Researcher: How does the starting antibody Fv sit on its target, a type II toxin-antitoxin HicB family antitoxin from the Parcubacteria group? Numbering is sequential along each chain.

Target: MTKLKFTTKLPVSIFKEGEYFIAHTPALDISTSGDTYDEVRKRFREVVEIFFEETVRKGTLEEVLREFGWTRVRKQWMPPVVISHEPQEVRIAIPA

Starting design: VH: QVQLQQSGPRLVRPSQTLSLTCAISGDSITNEFYYWSWIRQSPSRGLEWLGRTILLFGWGNDYAVSVKSRITVNPDTSRNQFTLQLNSVTPEDTALYYCARLSLSSGEYRYAFDYWGQGTLVTVSS VL: QSALTQPASVSGSPGQSITISCTGTSSDIGADDYVSWYQQHPDKAPKVLLYEVSKRASGVSSRFSGSKSGNTASLTISGLQAEDQADYHCSSLTSNGDIVFGGGTKLTVL

This is the structural model for those sequences.
Amino acid sequence: MTKLKFTTKLPVSIFKEGEYFIAHTPALDISTSGDTYDEVRKRFREVVEIFFEETVRKGTLEEVLREFGWTRVRKQWMPPVVISHEPQEVRIAIPA
Amino acid sequence: QVQLQQSGPRLVRPSQTLSLTCAISGDSITNEFYYWSWIRQSPSRGLEWLGRTILLFGWGNDYAVSVKSRITVNPDTSRNQFTLQLNSVTPEDTALYYCARLSLSSGEYRYAFDYWGQGTLVTVSS
Amino acid sequence: QSALTQPASVSGSPGQSITISCTGTSSDIGADDYVSWYQQHPDKAPKVLLYEVSKRASGVSSRFSGSKSGNTASLTISGLQAEDQADYHCSSLTSNGDIVFGGGTKLTVL
Repeated sequence: MTKLKFTTKLPVSIFKEGEYFIAHTPALDISTSGDTYDEVRKRFREVVEIFFEETVRKGTLEEVLREFGWTRVRKQWMPPVVISHEPQEVRIAIPA
Repeated sequence: QVQLQQSGPRLVRPSQTLSLTCAISGDSITNEFYYWSWIRQSPSRGLEWLGRTILLFGWGNDYAVSVKSRITVNPDTSRNQFTLQLNSVTPEDTALYYCARLSLSSGEYRYAFDYWGQGTLVTVSS
Repeated sequence: QSALTQPASVSGSPGQSITISCTGTSSDIGADDYVSWYQQHPDKAPKVLLYEVSKRASGVSSRFSGSKSGNTASLTISGLQAEDQADYHCSSLTSNGDIVFGGGTKLTVL
């Protein structure tokens, strides 16, 4: 059976944690790590591919995507729309 | 080098719980590209996949229908190991038990068990 | 009783070729190309030989080859050697994501 491919764009934050790069998407609550910026981007694409393949195979794709706020439009799954990404100032009292 | 080291009791009485541990070295149980699996082997049934755990996605565990009501696989990230608990055992659960790693990565032996533990023969007998 | 059917035993003489079959259904062998083969010597854990039907694991001799047609996968060992005497197991990813195994085949080298 020929597999159909589709392309989607996910909001991804890439940051450094110690000596590793971390890629995370809130759209699926998925993270991965890598030793370099290029590596973590490659691993992120692979883990998202695995997510879709495994959830399709398990028959849980619709349940999981709806739980993360995805919607279905014309038989295609659309990720949640990112409205903003902005810093927030928070005043925190810490005992001295 | 990835190694899987098994431990646990080899004799279990009927109706009790079989409990085995698989310790991982050279890799992390939190690695998002691997299922961590339990497989058993008997002369009458050959190799039989029992279940698996993966910490990616929060998916929980998958279990074979034949044991689903009695099995639990628990990851332990602090000790880098995972355990098998099989409740209410009978003599039919007598087998050689293996833990094994299943790779999901296209750069490896995808959907094959590339590393196996040494095996633990568990006898269920009065 | 295993989900995949293998012959219980196969024998051959040194230098010959043998083939071990692994037959399942459209929900396992026939669903996708994730069939693996394992070699198991006495008192040892299984060791991966082939994955994705025909790809050889690192260090595995080209004497080992795999193929698939419909719901049947095959392992062929050419130039049979004494050390090939072992049990051979097939496995398949199912359409539901489970892994199933064959019953195993004992290869005797005469």

Modeller: Every structure and binding effect here is a computational prediction, not a measurement. VH F33, L56, F57, W59 and L104 cover a hydrophobic patch around target V47, I50 and F51. Around it, VH S105 and S106 hydrogen-bond to target E46, and VH Y35 and Y111 to target E54. Salt bridges join VH R110, VH D62 and VL D32 to target E53, K58 and R57, respectively.

Researcher: Does VH E32S with F57L improve binding?

Modeller: No, a predicted regression. In the baseline, VH E32 hydrogen-bonds to target T32, and VH F57 lies against target I30, V47 and F51. The variant cannot be placed reliably, but smaller side chains may cover that surface poorly.

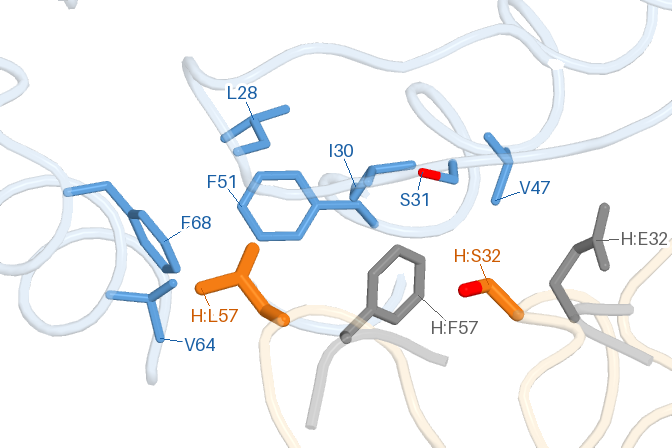
VH F57L and E32S (old side chains gray, new orange) near target I30, V47 and F51 (blue). Here and below, any dashes link polar atoms that lie close in one sampled model; the text goes by what most predictions agree on, which may be fewer bonds.

Researcher: Do VH E32H, S105Y and R110F with VL L93D hold the target more firmly?

Modeller: No, far less firmly, by prediction. No dependable pose emerges. Phenylalanine cannot keep VH R110's salt bridge to target E53, and tyrosine may be too bulky where VH S105 meets target E46.

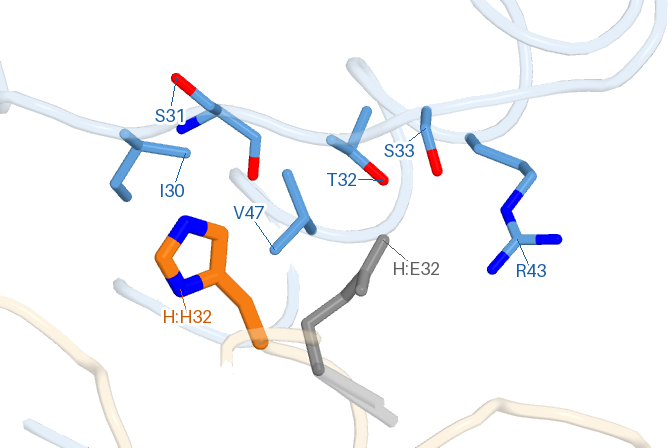
VH E32H near target T32 and V47.

Researcher: Would VL S95F, N96W and G97P be a gain or a loss?

Modeller: A predicted loss. The original residues only graze target R57 or K58, and the variant's placement is uncertain, so contacts don't explain it.

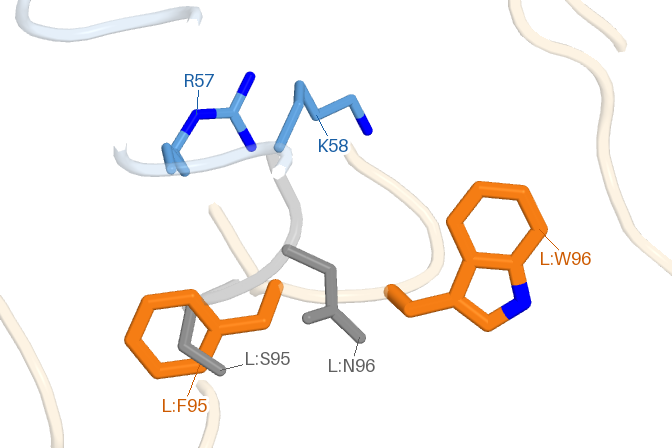
VL S95F and N96W near target R57 and K58.

Researcher: Is VH E32P with VL N96R a stronger binder?

Modeller: Yes, predicted stronger, and it becomes the baseline. Proline gives up the hydrogen bond to target T32 but still rests on V47, perhaps suiting that nonpolar surface better than glutamate. The VL arginine merely brushes target R57. VH L56 and F57 gain contact with target E54 and K58, respectively. Neither mutation can take sole credit.

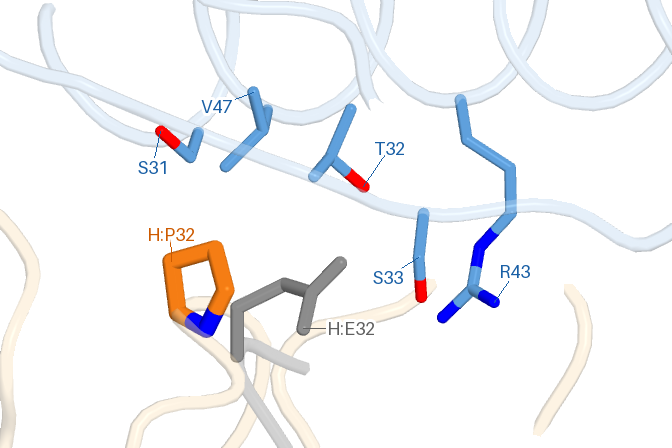
VH E32P near target T32 and V47.

Researcher: Sort VH P32E and G107R with VL S95N and I99W: stronger, weaker or no change?

Modeller: Much weaker, as modelled, with no trustworthy pose. The proline against target V47 is gone, and arginine and tryptophan add bulk where there was little or no contact. The cause remains unclear.

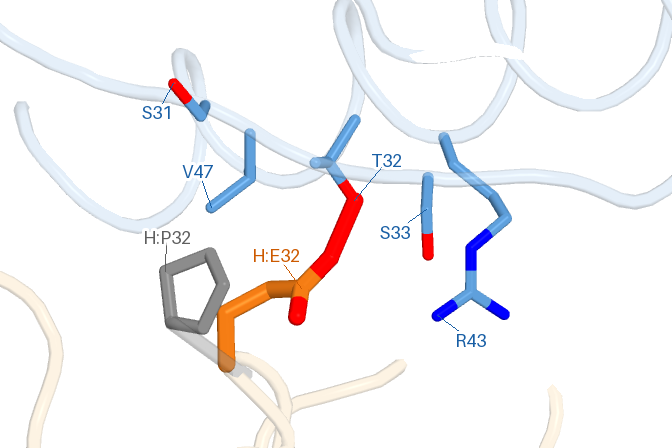
VH P32E near target T32 and V47.

Researcher: What do VH R110Y and Y111E do to the complex's strength?

Modeller: They are predicted to weaken it greatly. In the baseline, VH R110 pairs with target E53, and VH Y111 hydrogen-bonds to target E54 and R57. The new arrangement is unresolved, but removing a positive charge and adding a negative one beside two glutamates plausibly causes repulsion.

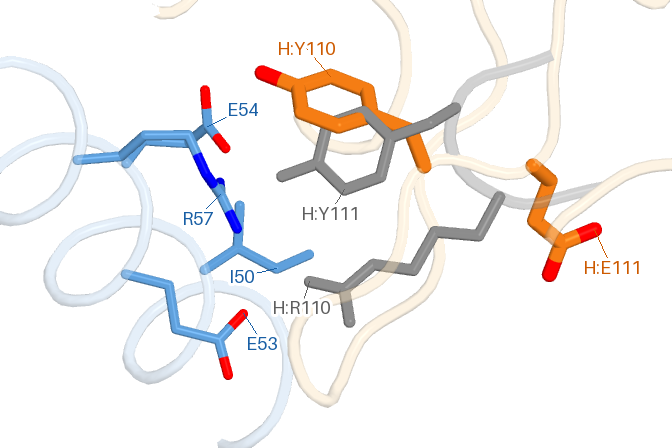
VH R110Y and Y111E, laid onto the baseline's pose, near target E53, E54 and R57.

Researcher: Are VH L55K and G60T with VL S95N and R96N an improvement?

Modeller: Yes, a predicted improvement, and all four carry forward. VH K55 makes no lasting contact, and the others only skim target R57 or K58. Meanwhile, VH F57 trades target K58 for hydrophobic V64 and F68, and VH L56 leaves target E54, so the benefit may be indirect.

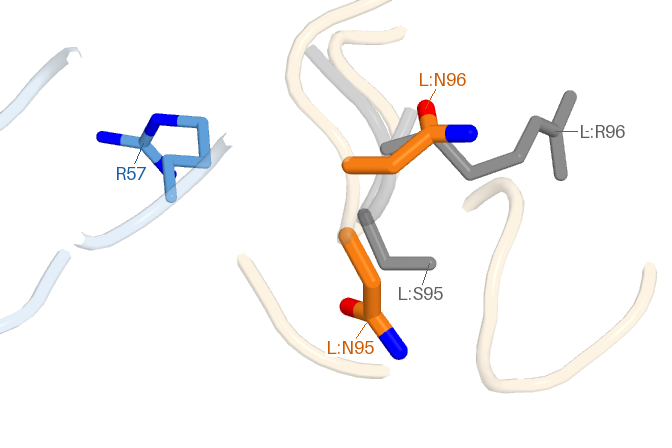
VL R96N and S95N near target R57.

Researcher: I'm curious whether VH F33H with VL D32V, N96S and G97N binds more firmly.

Modeller: No, much less firmly in the prediction. Histidine gains a hydrogen bond to target T32 but loses phenylalanine's contact with target I50. Valine forfeits the salt bridge to target R57. A new hydrogen bond from VL N97 to target E54 apparently cannot compensate.

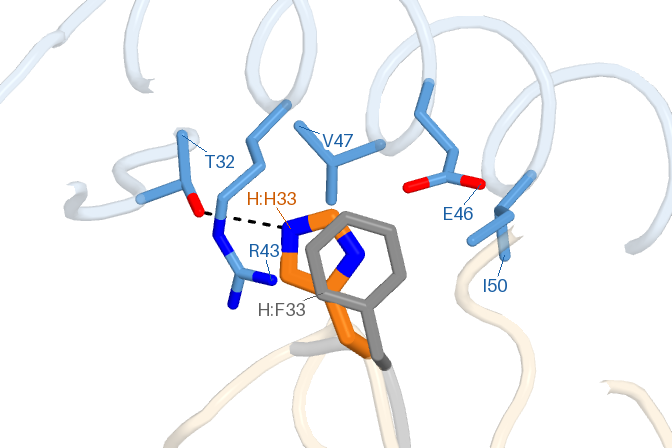
VH F33H near target T32, V47 and I50.

Researcher: Would VH F33Y with S106Y be a gain or a loss?

Modeller: Neither, as computed, so the baseline stays. VH Y33 keeps the ring's packing and adds a hydrogen bond to target E46. VH Y106 exchanges serine's hydrogen bonds to target E46 for packing and a bond to target E53. The trades seem to balance.

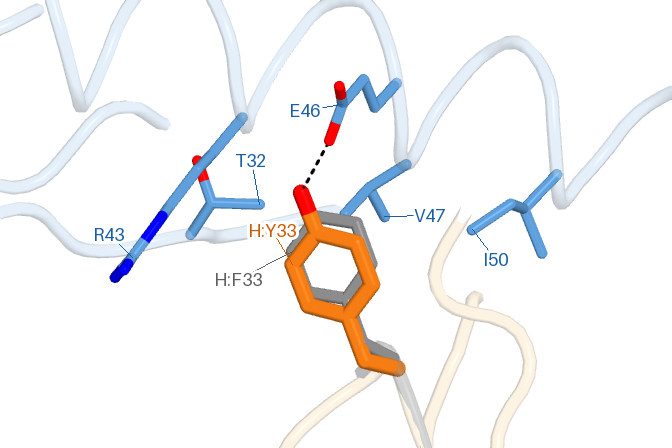
VH F33Y near target R43, E46, V47 and I50.

Researcher: Do VH I54S, W59F and G107D make a stronger binder?

Modeller: Yes, predicted stronger, and this is the new baseline. Where glycine hardly reached the target, aspartate forms a salt bridge with target K42, despite the like charge of nearby E46. VH positions 54 and 59 lack steady contacts both before and after this round. VH L56 gains target I30, V47 and I50, while VH F57 leaves target V64 and F68. Charge pairing and repacking could both contribute.

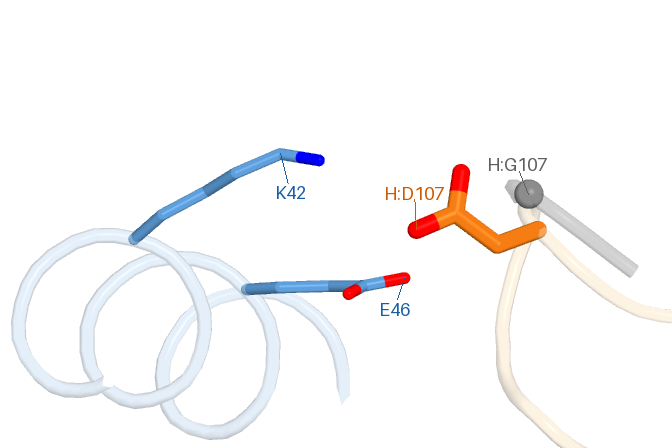
VH G107D near target K42 and E46.

Researcher: Which bin fits VH F57L with VL D32Y: stronger, weaker or unchanged?

Modeller: Far weaker, by prediction. VH F57 spans target F51, E54 and T55, whereas leucine reaches only F51. The VL tyrosine swaps aspartate's hydrogen bond to target M1 for one to R57, and VH S105 loses its bond to target E46. New salt bridges elsewhere seem insufficient.

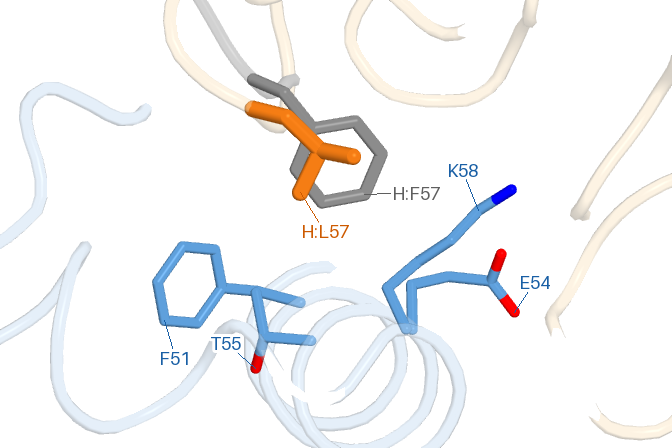
VH F57L near target F51, E54 and T55.

Researcher: What do VH S106R and D107G with VL N96Q do to binding?

Modeller: Nothing notable is predicted, so the baseline stands. Arginine keeps the backbone hydrogen bond to target E46 and pairs with E49 and E53, possibly offsetting the lost bridge to target K42. The VL glutamine stays peripheral.

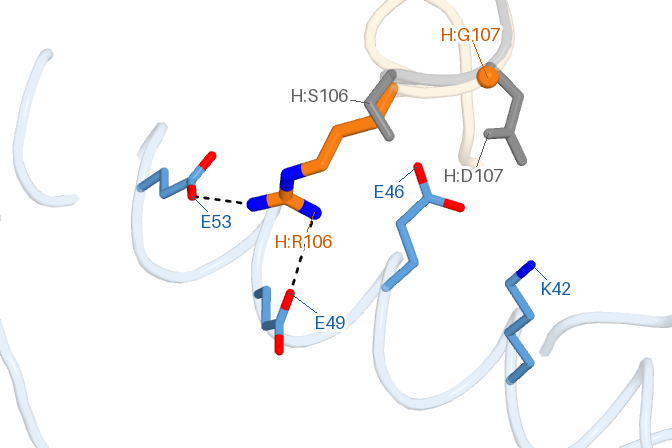
VH S106R and D107G near target K42, E46, E49 and E53.

Researcher: Do VH P32M, Y35H and S105K improve binding?

Modeller: No, a computed regression. Methionine meets target I30 and S31 instead of V47. Histidine keeps the hydrogen bond to target E54 but not the packing. Lysine loses serine's bond to target E46 and approaches R43, which probably repels it.

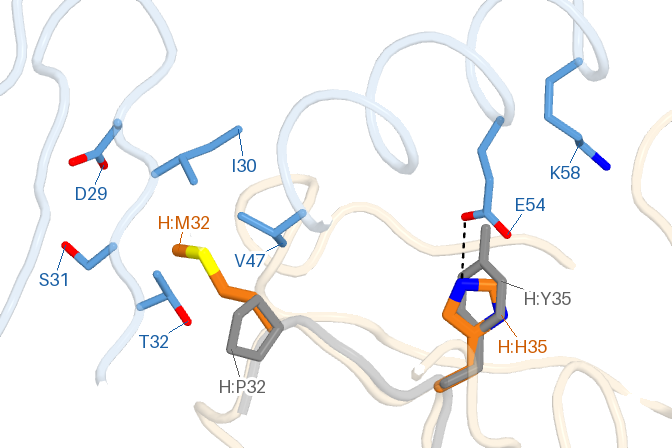
VH P32M and Y35H near target I30, S31, V47 and E54.

Researcher: Does VH F57I with R110I leave the target more firmly bound?

Modeller: No, less firmly, as modelled. VH I57 retains target F51 and T55 and exchanges E54 for V64, but VH I110 abandons the bridge to target E53. VH L56 also slips off target I30 and V47, so both charge pairing and packing may suffer.

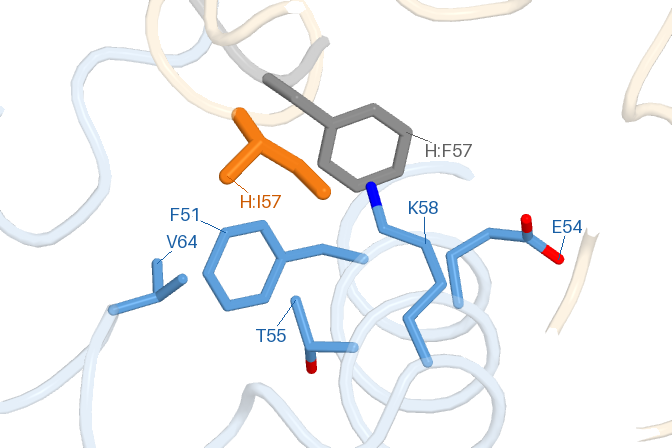
VH F57I near target F51, T55 and V64.

Researcher: Are VH P32E, L56R and Y111N with VL T94Y a gain or a loss?

Modeller: A large predicted loss. Arginine gives up leucine's packing against target I30, V47, I50 and F51, a patch likely to disfavor charge. Asparagine loses tyrosine's hydrogen bonds to target E54 and R57. VH E32 still meets target V47, while VL Y94 makes no stable contact.

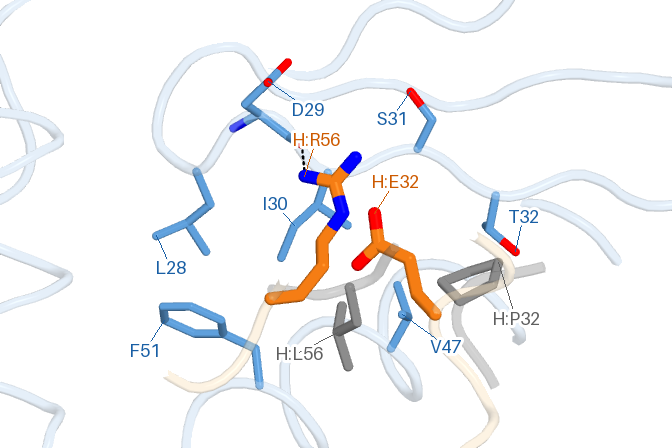
VH L56R and P32E near target I30, V47 and F51.

Researcher: Which design comes out best?

Modeller: The one from round ten, predicted to bind far better than the start, with a confidently modelled interface. It carries VH E32P, I54S, L55K, W59F, G60T and G107D, plus VL S95N.

Final design: VH: QVQLQQSGPRLVRPSQTLSLTCAISGDSITNPFYYWSWIRQSPSRGLEWLGRTSKLFGFTNDYAVSVKSRITVNPDTSRNQFTLQLNSVTPEDTALYYCARLSLSSDEYRYAFDYWGQGTLVTVSS VL: QSALTQPASVSGSPGQSITISCTGTSSDIGADDYVSWYQQHPDKAPKVLLYEVSKRASGVSSRFSGSKSGNTASLTISGLQAEDQADYHCSSLTNNGDIVFGGGTKLTVL

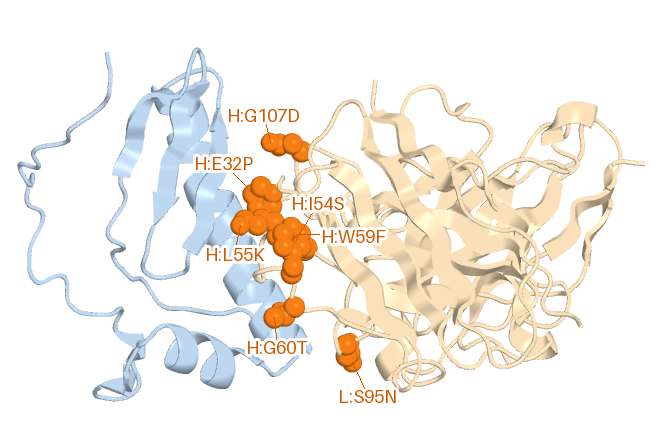
The final complex, with the target pale blue, the binder pale orange and side chains that differ from the start as orange spheres.

Researcher: What does this target want from a binder?

Modeller: Mutations always come in groups here, so individual preferences are inferences. The predictions favor a nonpolar core over target I30, V47, I50 and F51: proline at VH 32, leucines at VH 56 and 104, and aromatic rings at VH 33 and 57.

Around that core, they favor matched polar partners: VH D107 for target K42, VH S105's small hydroxyl for E46, VH R110 for E53, and VH Y35 and Y111 for E54. VH D62 pairs with target K58, and VL D32 and L93 meet target M1 and R57. VH 33 appears to tolerate tyrosine, and VH 106 tyrosine or arginine.

The predictions argue against shrinking VH F57 or Y111, putting charge at VH 56, enlarging VH S105, or removing the charge of VH R110 or VL D32.